# Side-chain swaps in a nanobody against a MarR family regulator

Our target is a MarR family transcriptional regulator from Pseudomonadota: MSTGFYKTMPEVDGRKRCVVGIRGQTEDPAYPVDIWFDSLKSVANVLSIENQQLLKIIAEYEPKTITELAALTGRAVSNVSRTLKTLKKYDLVTLIRSKNTLSARINHQEFVVVINNEK

Our binder starts as this nanobody: QVQLQESGGGLVQAGGSLRLSCAASGYTSGIDNMGWYRQAPGKEREFVAAITIDLEPMYADSVKGRFTISRDNAKNTVYLQMNSLKPEDTAVYYCAAVRPRGYNPSIYWGQGTQVTVSS

Folding the sequences together gives this model.
Amino acid sequence: MSTGFYKTMPEVDGRKRCVVGIRGQTEDPAYPVDIWFDSLKSVANVLSIENQQLLKIIAEYEPKTITELAALTGRAVSNVSRTLKTLKKYDLVTLIRSKNTLSARINHQEFVVVINNEK
Amino acid sequence: QVQLQESGGGLVQAGGSLRLSCAASGYTSGIDNMGWYRQAPGKEREFVAAITIDLEPMYADSVKGRFTISRDNAKNTVYLQMNSLKPEDTAVYYCAAVRPRGYNPSIYWGQGTQVTVSS
């Protein structure tokens, strides 16, 4: 629950930091929470090093298809497809369908995980 | 550091064939996928084909059935056999190589070779 005073998290290079909350562990955060996770373990699994590298490639190269993204990452098409579904579930990417192709756009570049131990 | 040197471009009549080559040199340890992109004047870069170190090919829909990618791992060289060429295949073709893991995950690009298909 907000205290009635909101601060916008400072932007970096014109992009906002994504505020990550954990249900049951994030109380009265200083900034509005953008994405809620059920546990810190799920944050670590979803924002793994491998998944962060995938997000970086999407941001840098803007691949037009899943086949292209697989080629740029050295990962199998099926692996990339499954990972993108997971990232979409957590609002980390947006999937864009154009004619017969599917591509991805990242929603966030930088993350802050909030855990409150006091009121 | 990886250097990529393309060769084999040129002018060809519609319906003709060309074979592009790209040799990788320098620090090639950890290179996995190698492949080709192309860029026509006034258009965005377009994925053409890639091949894994295990020789599994991937193709853009626009070239499937006409282009064949192959690779000689002993020579760190990738080849693109382009058959049934059309005027819309006219572009600068760029070699790409992917190092997906290690201390410096990277994608490396060549300087490009011109392919011109006349009608």

The site is mostly helical. In the starting design, the binder's F47, M58, V98 and I107 cover a patch formed by the target's Y61, T67, E68, A71 and L72, while framework residues E44 and R45 make salt bridges to the target's K64 and E68. We number each chain sequentially, without an antibody scheme. Every structure and outcome here comes from a predictive model and its scoring of the interface, and none is confirmed by experiment.

## Candidate 1: N33R/P100R

We begin with N33R/P100R, in CDR1 and CDR3, and the candidate is inferior to the start by the score. The binder's N33 hydrogen-bonds to the backbone of target A71, and P100 grazes target Q53 and T73. With the arginines, the model cannot place the binder reliably. They may be too bulky, but we cannot blame either alone.

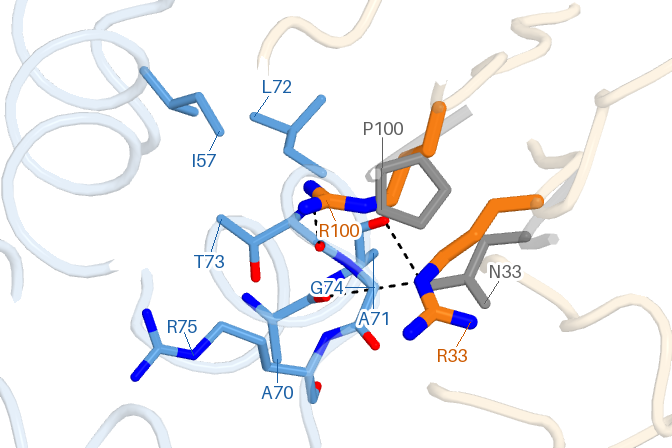
N33R/P100R near target A71, L72 and T73, with old side chains in gray, new ones in orange and target residues in blue. The close-ups each come from a single predicted structure, whose polar contacts are dashed; the text goes by what most predictions agree on, which may be fewer bonds.

## Candidate 2: M58V

M58V, in CDR2, makes binding less likely, by the model. Methionine lies against target T67 and A71, and valine yields no dependable pose. A short, branched side chain probably cannot reach that surface.

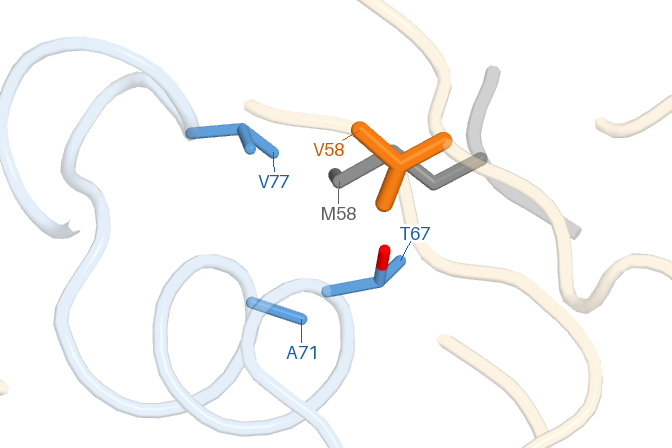
M58V beside target T67, A71 and V77.

## Candidate 3: I107W

In CDR3, I107W scores as inferior to the start. Isoleucine nestles against target Y61 and L72, whereas tryptophan leaves the docking uncertain. Both are hydrophobic, so the likely trouble is size or shape.

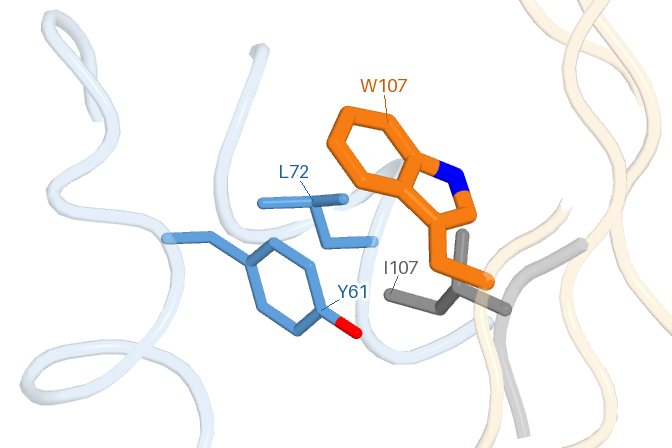
I107W with target Y61 and L72.

## Candidate 4: V98T/P100R

The CDR3 pair V98T/P100R is less likely to bind, by the model, so we still hold the starting design. The binder's V98 rests on target L72, and threonine would bring a hydroxyl to that nonpolar contact. But we get no trustworthy structure, and the arginine could equally be responsible.

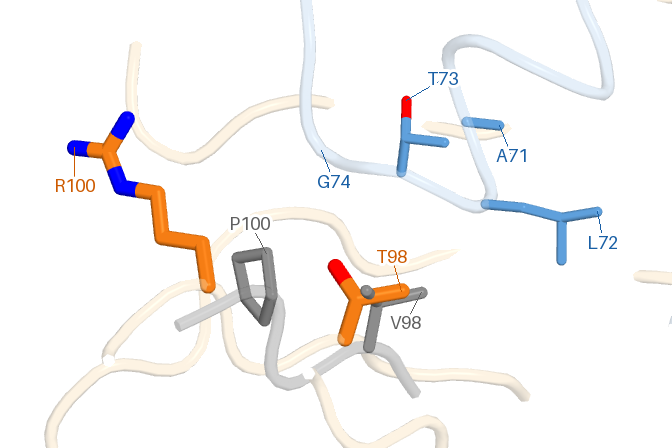
V98T/P100R alongside target A71, L72, T73 and G74.

## Candidate 5: N33T

N33T is superior by the score and becomes the best design so far. Threonine keeps the hydrogen bond to the backbone of target A71 and also presses against that residue, plausibly through its methyl group.

Elsewhere, the binder's M58 gains contact with target A70, P100 settles against target T73, and the Y103 backbone bonds to target K56. In exchange, the binder's Y37 and W109 let go of target L72 and Y61, respectively.

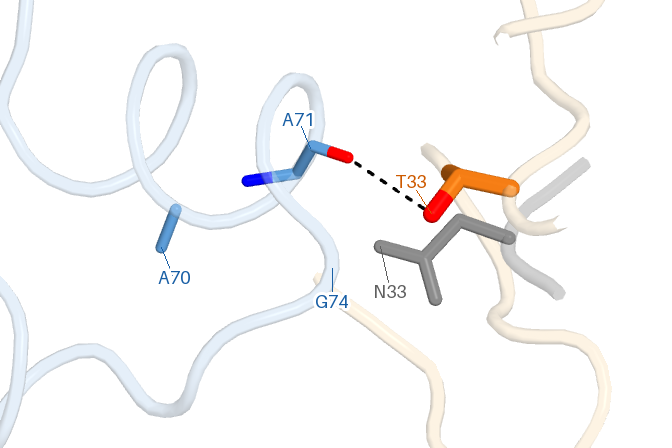
N33T next to target A70, A71 and G74.

## Candidate 6: V98W

V98W is inferior by the score to the best design so far, and valine stays. Where valine touches target L72, tryptophan lies against both A71 and L72 and hydrogen-bonds to their backbone. The binder's F47 also gains target T67, while its P105 loses target Q53. Notice that the interface looks richer, so the contacts do not readily explain this result.

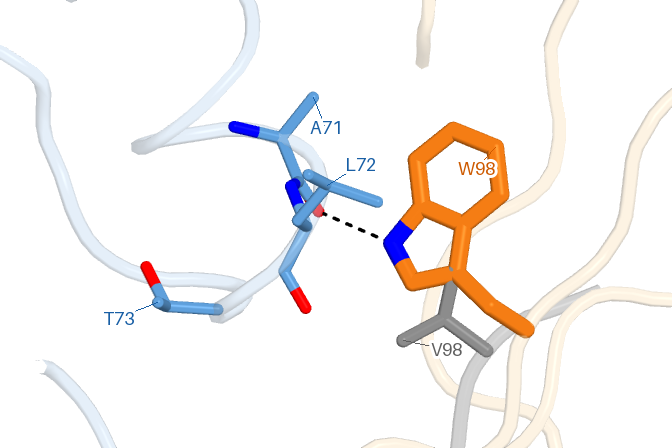
V98W facing target A71, L72 and T73.

## Candidate 7: P105I/I107F

With P105I/I107F in CDR3, the model finds binding less likely, and we keep neither swap. Binder position 105 shifts from target Q53 and I57 to I57 and Y61. F107 still meets target Y61 and L72 but lacks the backbone hydrogen bond that I107 makes to Y61, and the binder's P100 slips off target T73. Either swap might be distorting the loop.

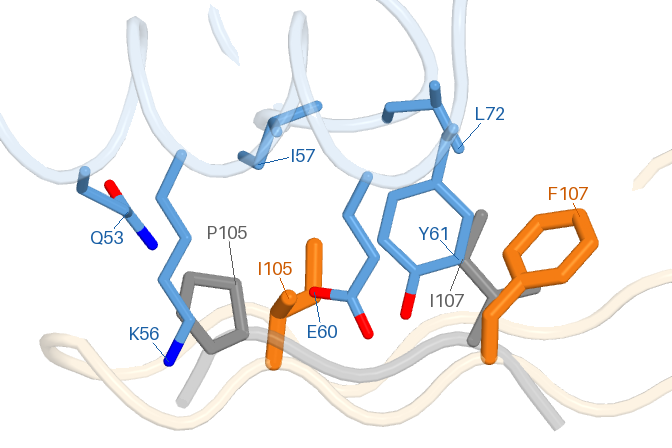
P105I/I107F among target Q53, I57, Y61 and L72.

## Candidate 8: I107N

I107N is far inferior by the score and is dropped. Isoleucine covers target Y61 and L72, while asparagine gives no reliable pose. The two side chains are similar in size, which suggests that this hydrophobic patch is a poor home for a polar amide.

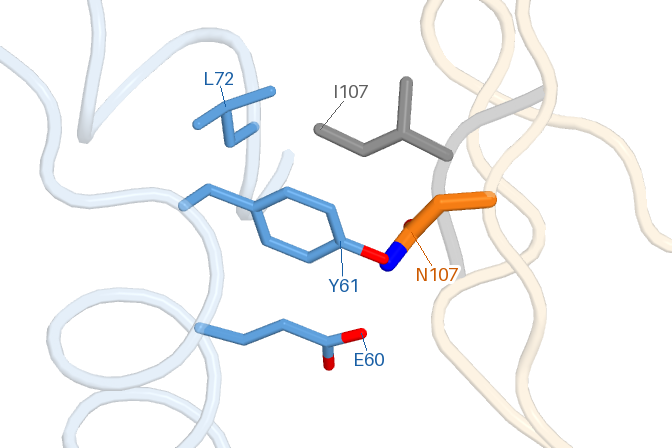
I107N laid onto the earlier design's pose, with target E60, Y61 and L72.

## Candidate 9: R101T

R101T, in CDR3, leaves the score about level, so arginine remains. Either side chain only brushes target Q53, which may be why losing both length and charge matters so little.

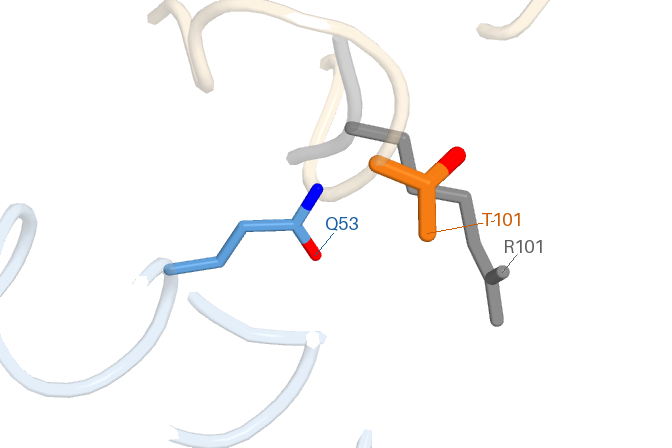
R101T near target Q53.

## Candidate 10: M58F

By the model, M58F is more likely to bind, and it joins N33T in the best design so far. Phenylalanine retains methionine's contacts with target T67, A70 and A71 and extends to V77. Recall valine at this position: together, the results suggest that this surface rewards a hydrophobic side chain with reach.

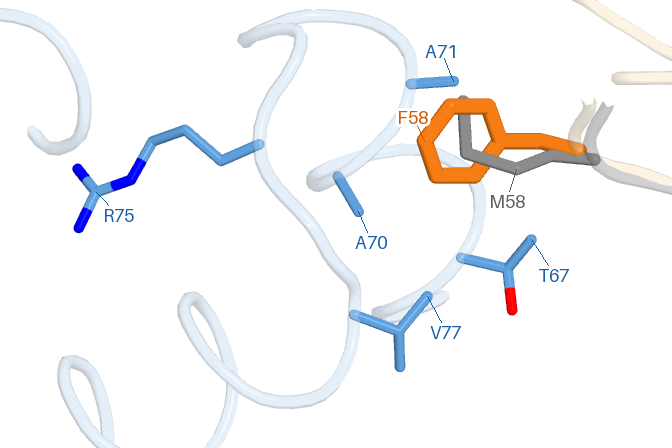
M58F with target T67, A70, A71 and V77.

## Candidate 11: P100F/Y103V

Back in CDR3, P100F/Y103V is superior by the score, and we carry both swaps forward. Proline leans on target T73, whereas phenylalanine spans Q53, I57 and T73. Binder position 103 trades its backbone hydrogen bond to target K56 for packing against I49 and Q52.

The binder's N104 now bonds to target K56, and P105 adds contacts with target E60 and Y61. The whole loop seems to sit more snugly, though we cannot divide the credit between the swaps.

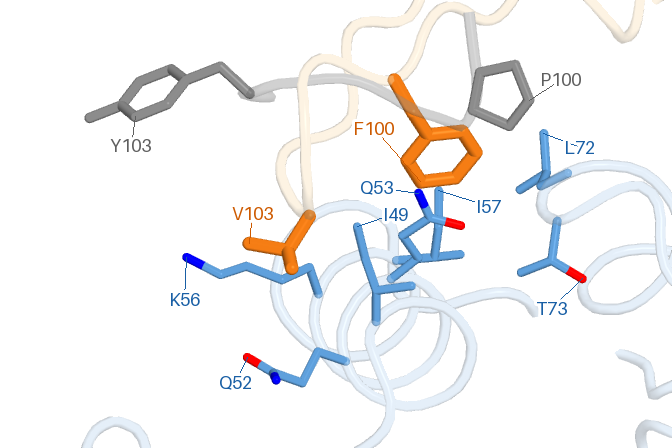
P100F/Y103V amid target I49, Q52, Q53, K56, I57 and T73.

## Candidate 12: S106N

S106N is about as likely to bind as the best design so far, by the model, and we retain serine. Both small polar residues merely skim target Y61, so this CDR3 side chain appears to contribute little.

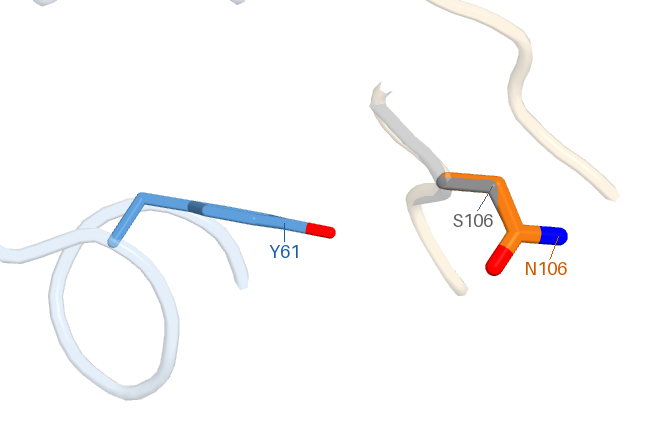
S106N beside target Y61.

## Candidate 13: F100P/V103G

F100P/V103G comes out inferior by the score, so F100 and V103 stay. The restored proline only grazes target Q53, L72 and T73, and glycine gives up target I49 and Q52. The binder's G102 loses its backbone bond to target Q53, and P105 loses its packing against target E60 and Y61, despite gaining a backbone bond to Y61. The replaced side chains may brace the loop, but again they change together.

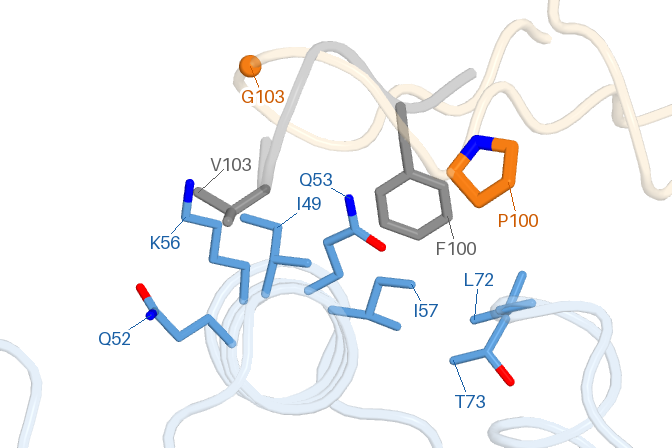
F100P/V103G with target I49, Q52, Q53, I57 and T73.

## Candidate 14: V103L

The score is essentially unchanged by V103L, and we stay with valine. Leucine covers target I49 and Q52 as valine does, and also reaches K56. There seems to be room for a larger hydrophobic residue, but no reward.

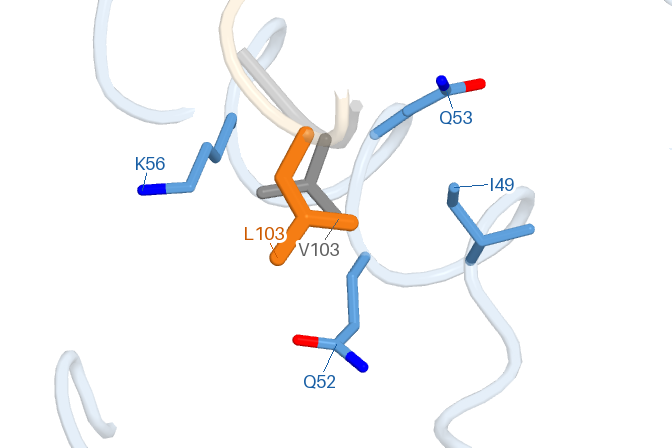
V103L near target I49, Q52 and K56.

## Candidate 15: V103D

V103D makes the nanobody less likely to bind, by the model, and is set aside. Aspartate holds on to target I49 but loses Q52, and the binder's P105 comes away from target E60 and Y61. Since valine and leucine score alike, we can infer that this spot prefers a nonpolar side chain to a carboxylate, which is costly to strip of water.

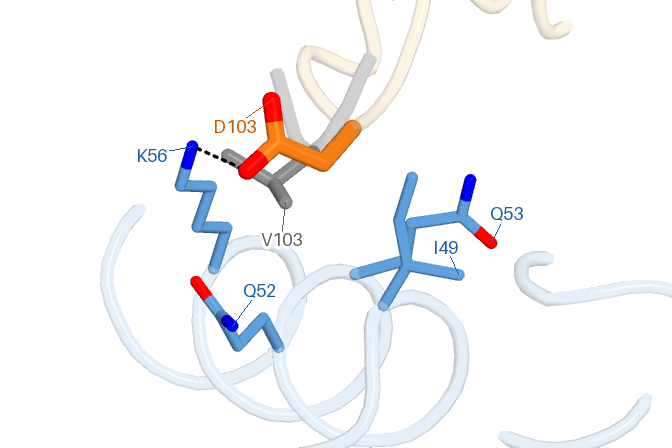
V103D alongside target I49, Q52, Q53 and K56.

## Candidate 16: P105K

By the score, P105K is far inferior, so proline remains. Its ring sits among target K56, I57, E60 and Y61, and with lysine the model settles on no convincing arrangement. Although lysine could in principle pair with E60, it may crowd the site, repel K56 or relax a loop that proline stiffens.

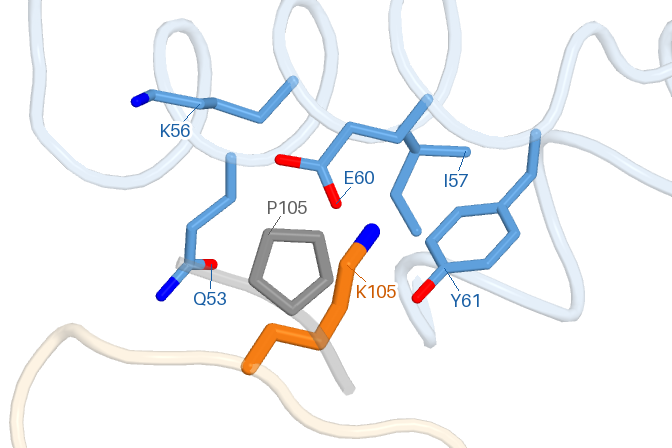
P105K laid onto the earlier design's pose, with target K56, I57, E60 and Y61.

## The overall best: N33T/M58F/P100F/Y103V

Candidate 11 is our best design, far superior to the start by the score, with a confidently predicted interface: QVQLQESGGGLVQAGGSLRLSCAASGYTSGIDTMGWYRQAPGKEREFVAAITIDLEPFYADSVKGRFTISRDNAKNTVYLQMNSLKPEDTAVYYCAAVRFRGVNPSIYWGQGTQVTVSS

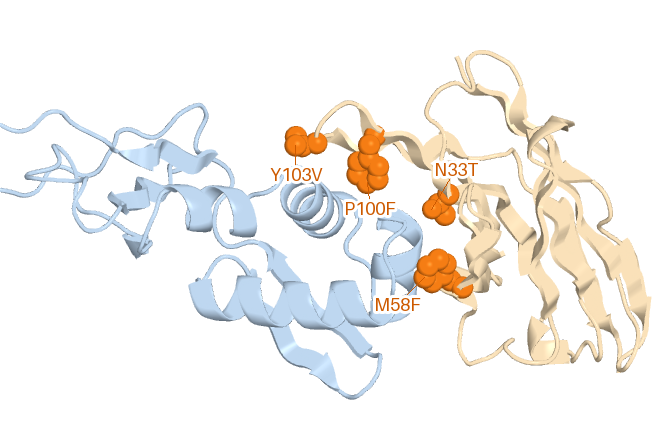
The whole final complex, with the target in pale blue, the binder in pale orange and the N33T/M58F/P100F/Y103V side chains as orange spheres.

## What this target wants from a binder

So what do the predictions favor? Chiefly, they favor hydrophobic side chains fitted to the target's helices. Binder position 58 does best with an aromatic ring reaching from target T67 to V77, and position 107 with isoleucine against target Y61 and L72. Proline suits position 105, beside target I57 and Y61. Phenylalanine at 100 is favored in combination with valine or leucine at 103, which covers target I49 and Q52.

Polar contacts accompany that packing. Threonine is preferred at binder position 33, where it both bonds to and touches target A71. The binder's G102 backbone and N104 bond to target Q53 and K56, while its Y37, F47 and E44 engage target E68, A71 and K64, though no swap tests these residues. Binder positions 101 and 106 are indifferent to the swaps tried.

The predictions argue against shortening 58 to valine, putting tryptophan at 98 or 107, placing aspartate at 103, and either pairing that includes arginine at 100. Above all, they disfavor a polar asparagine at 107 and a charged lysine at 105.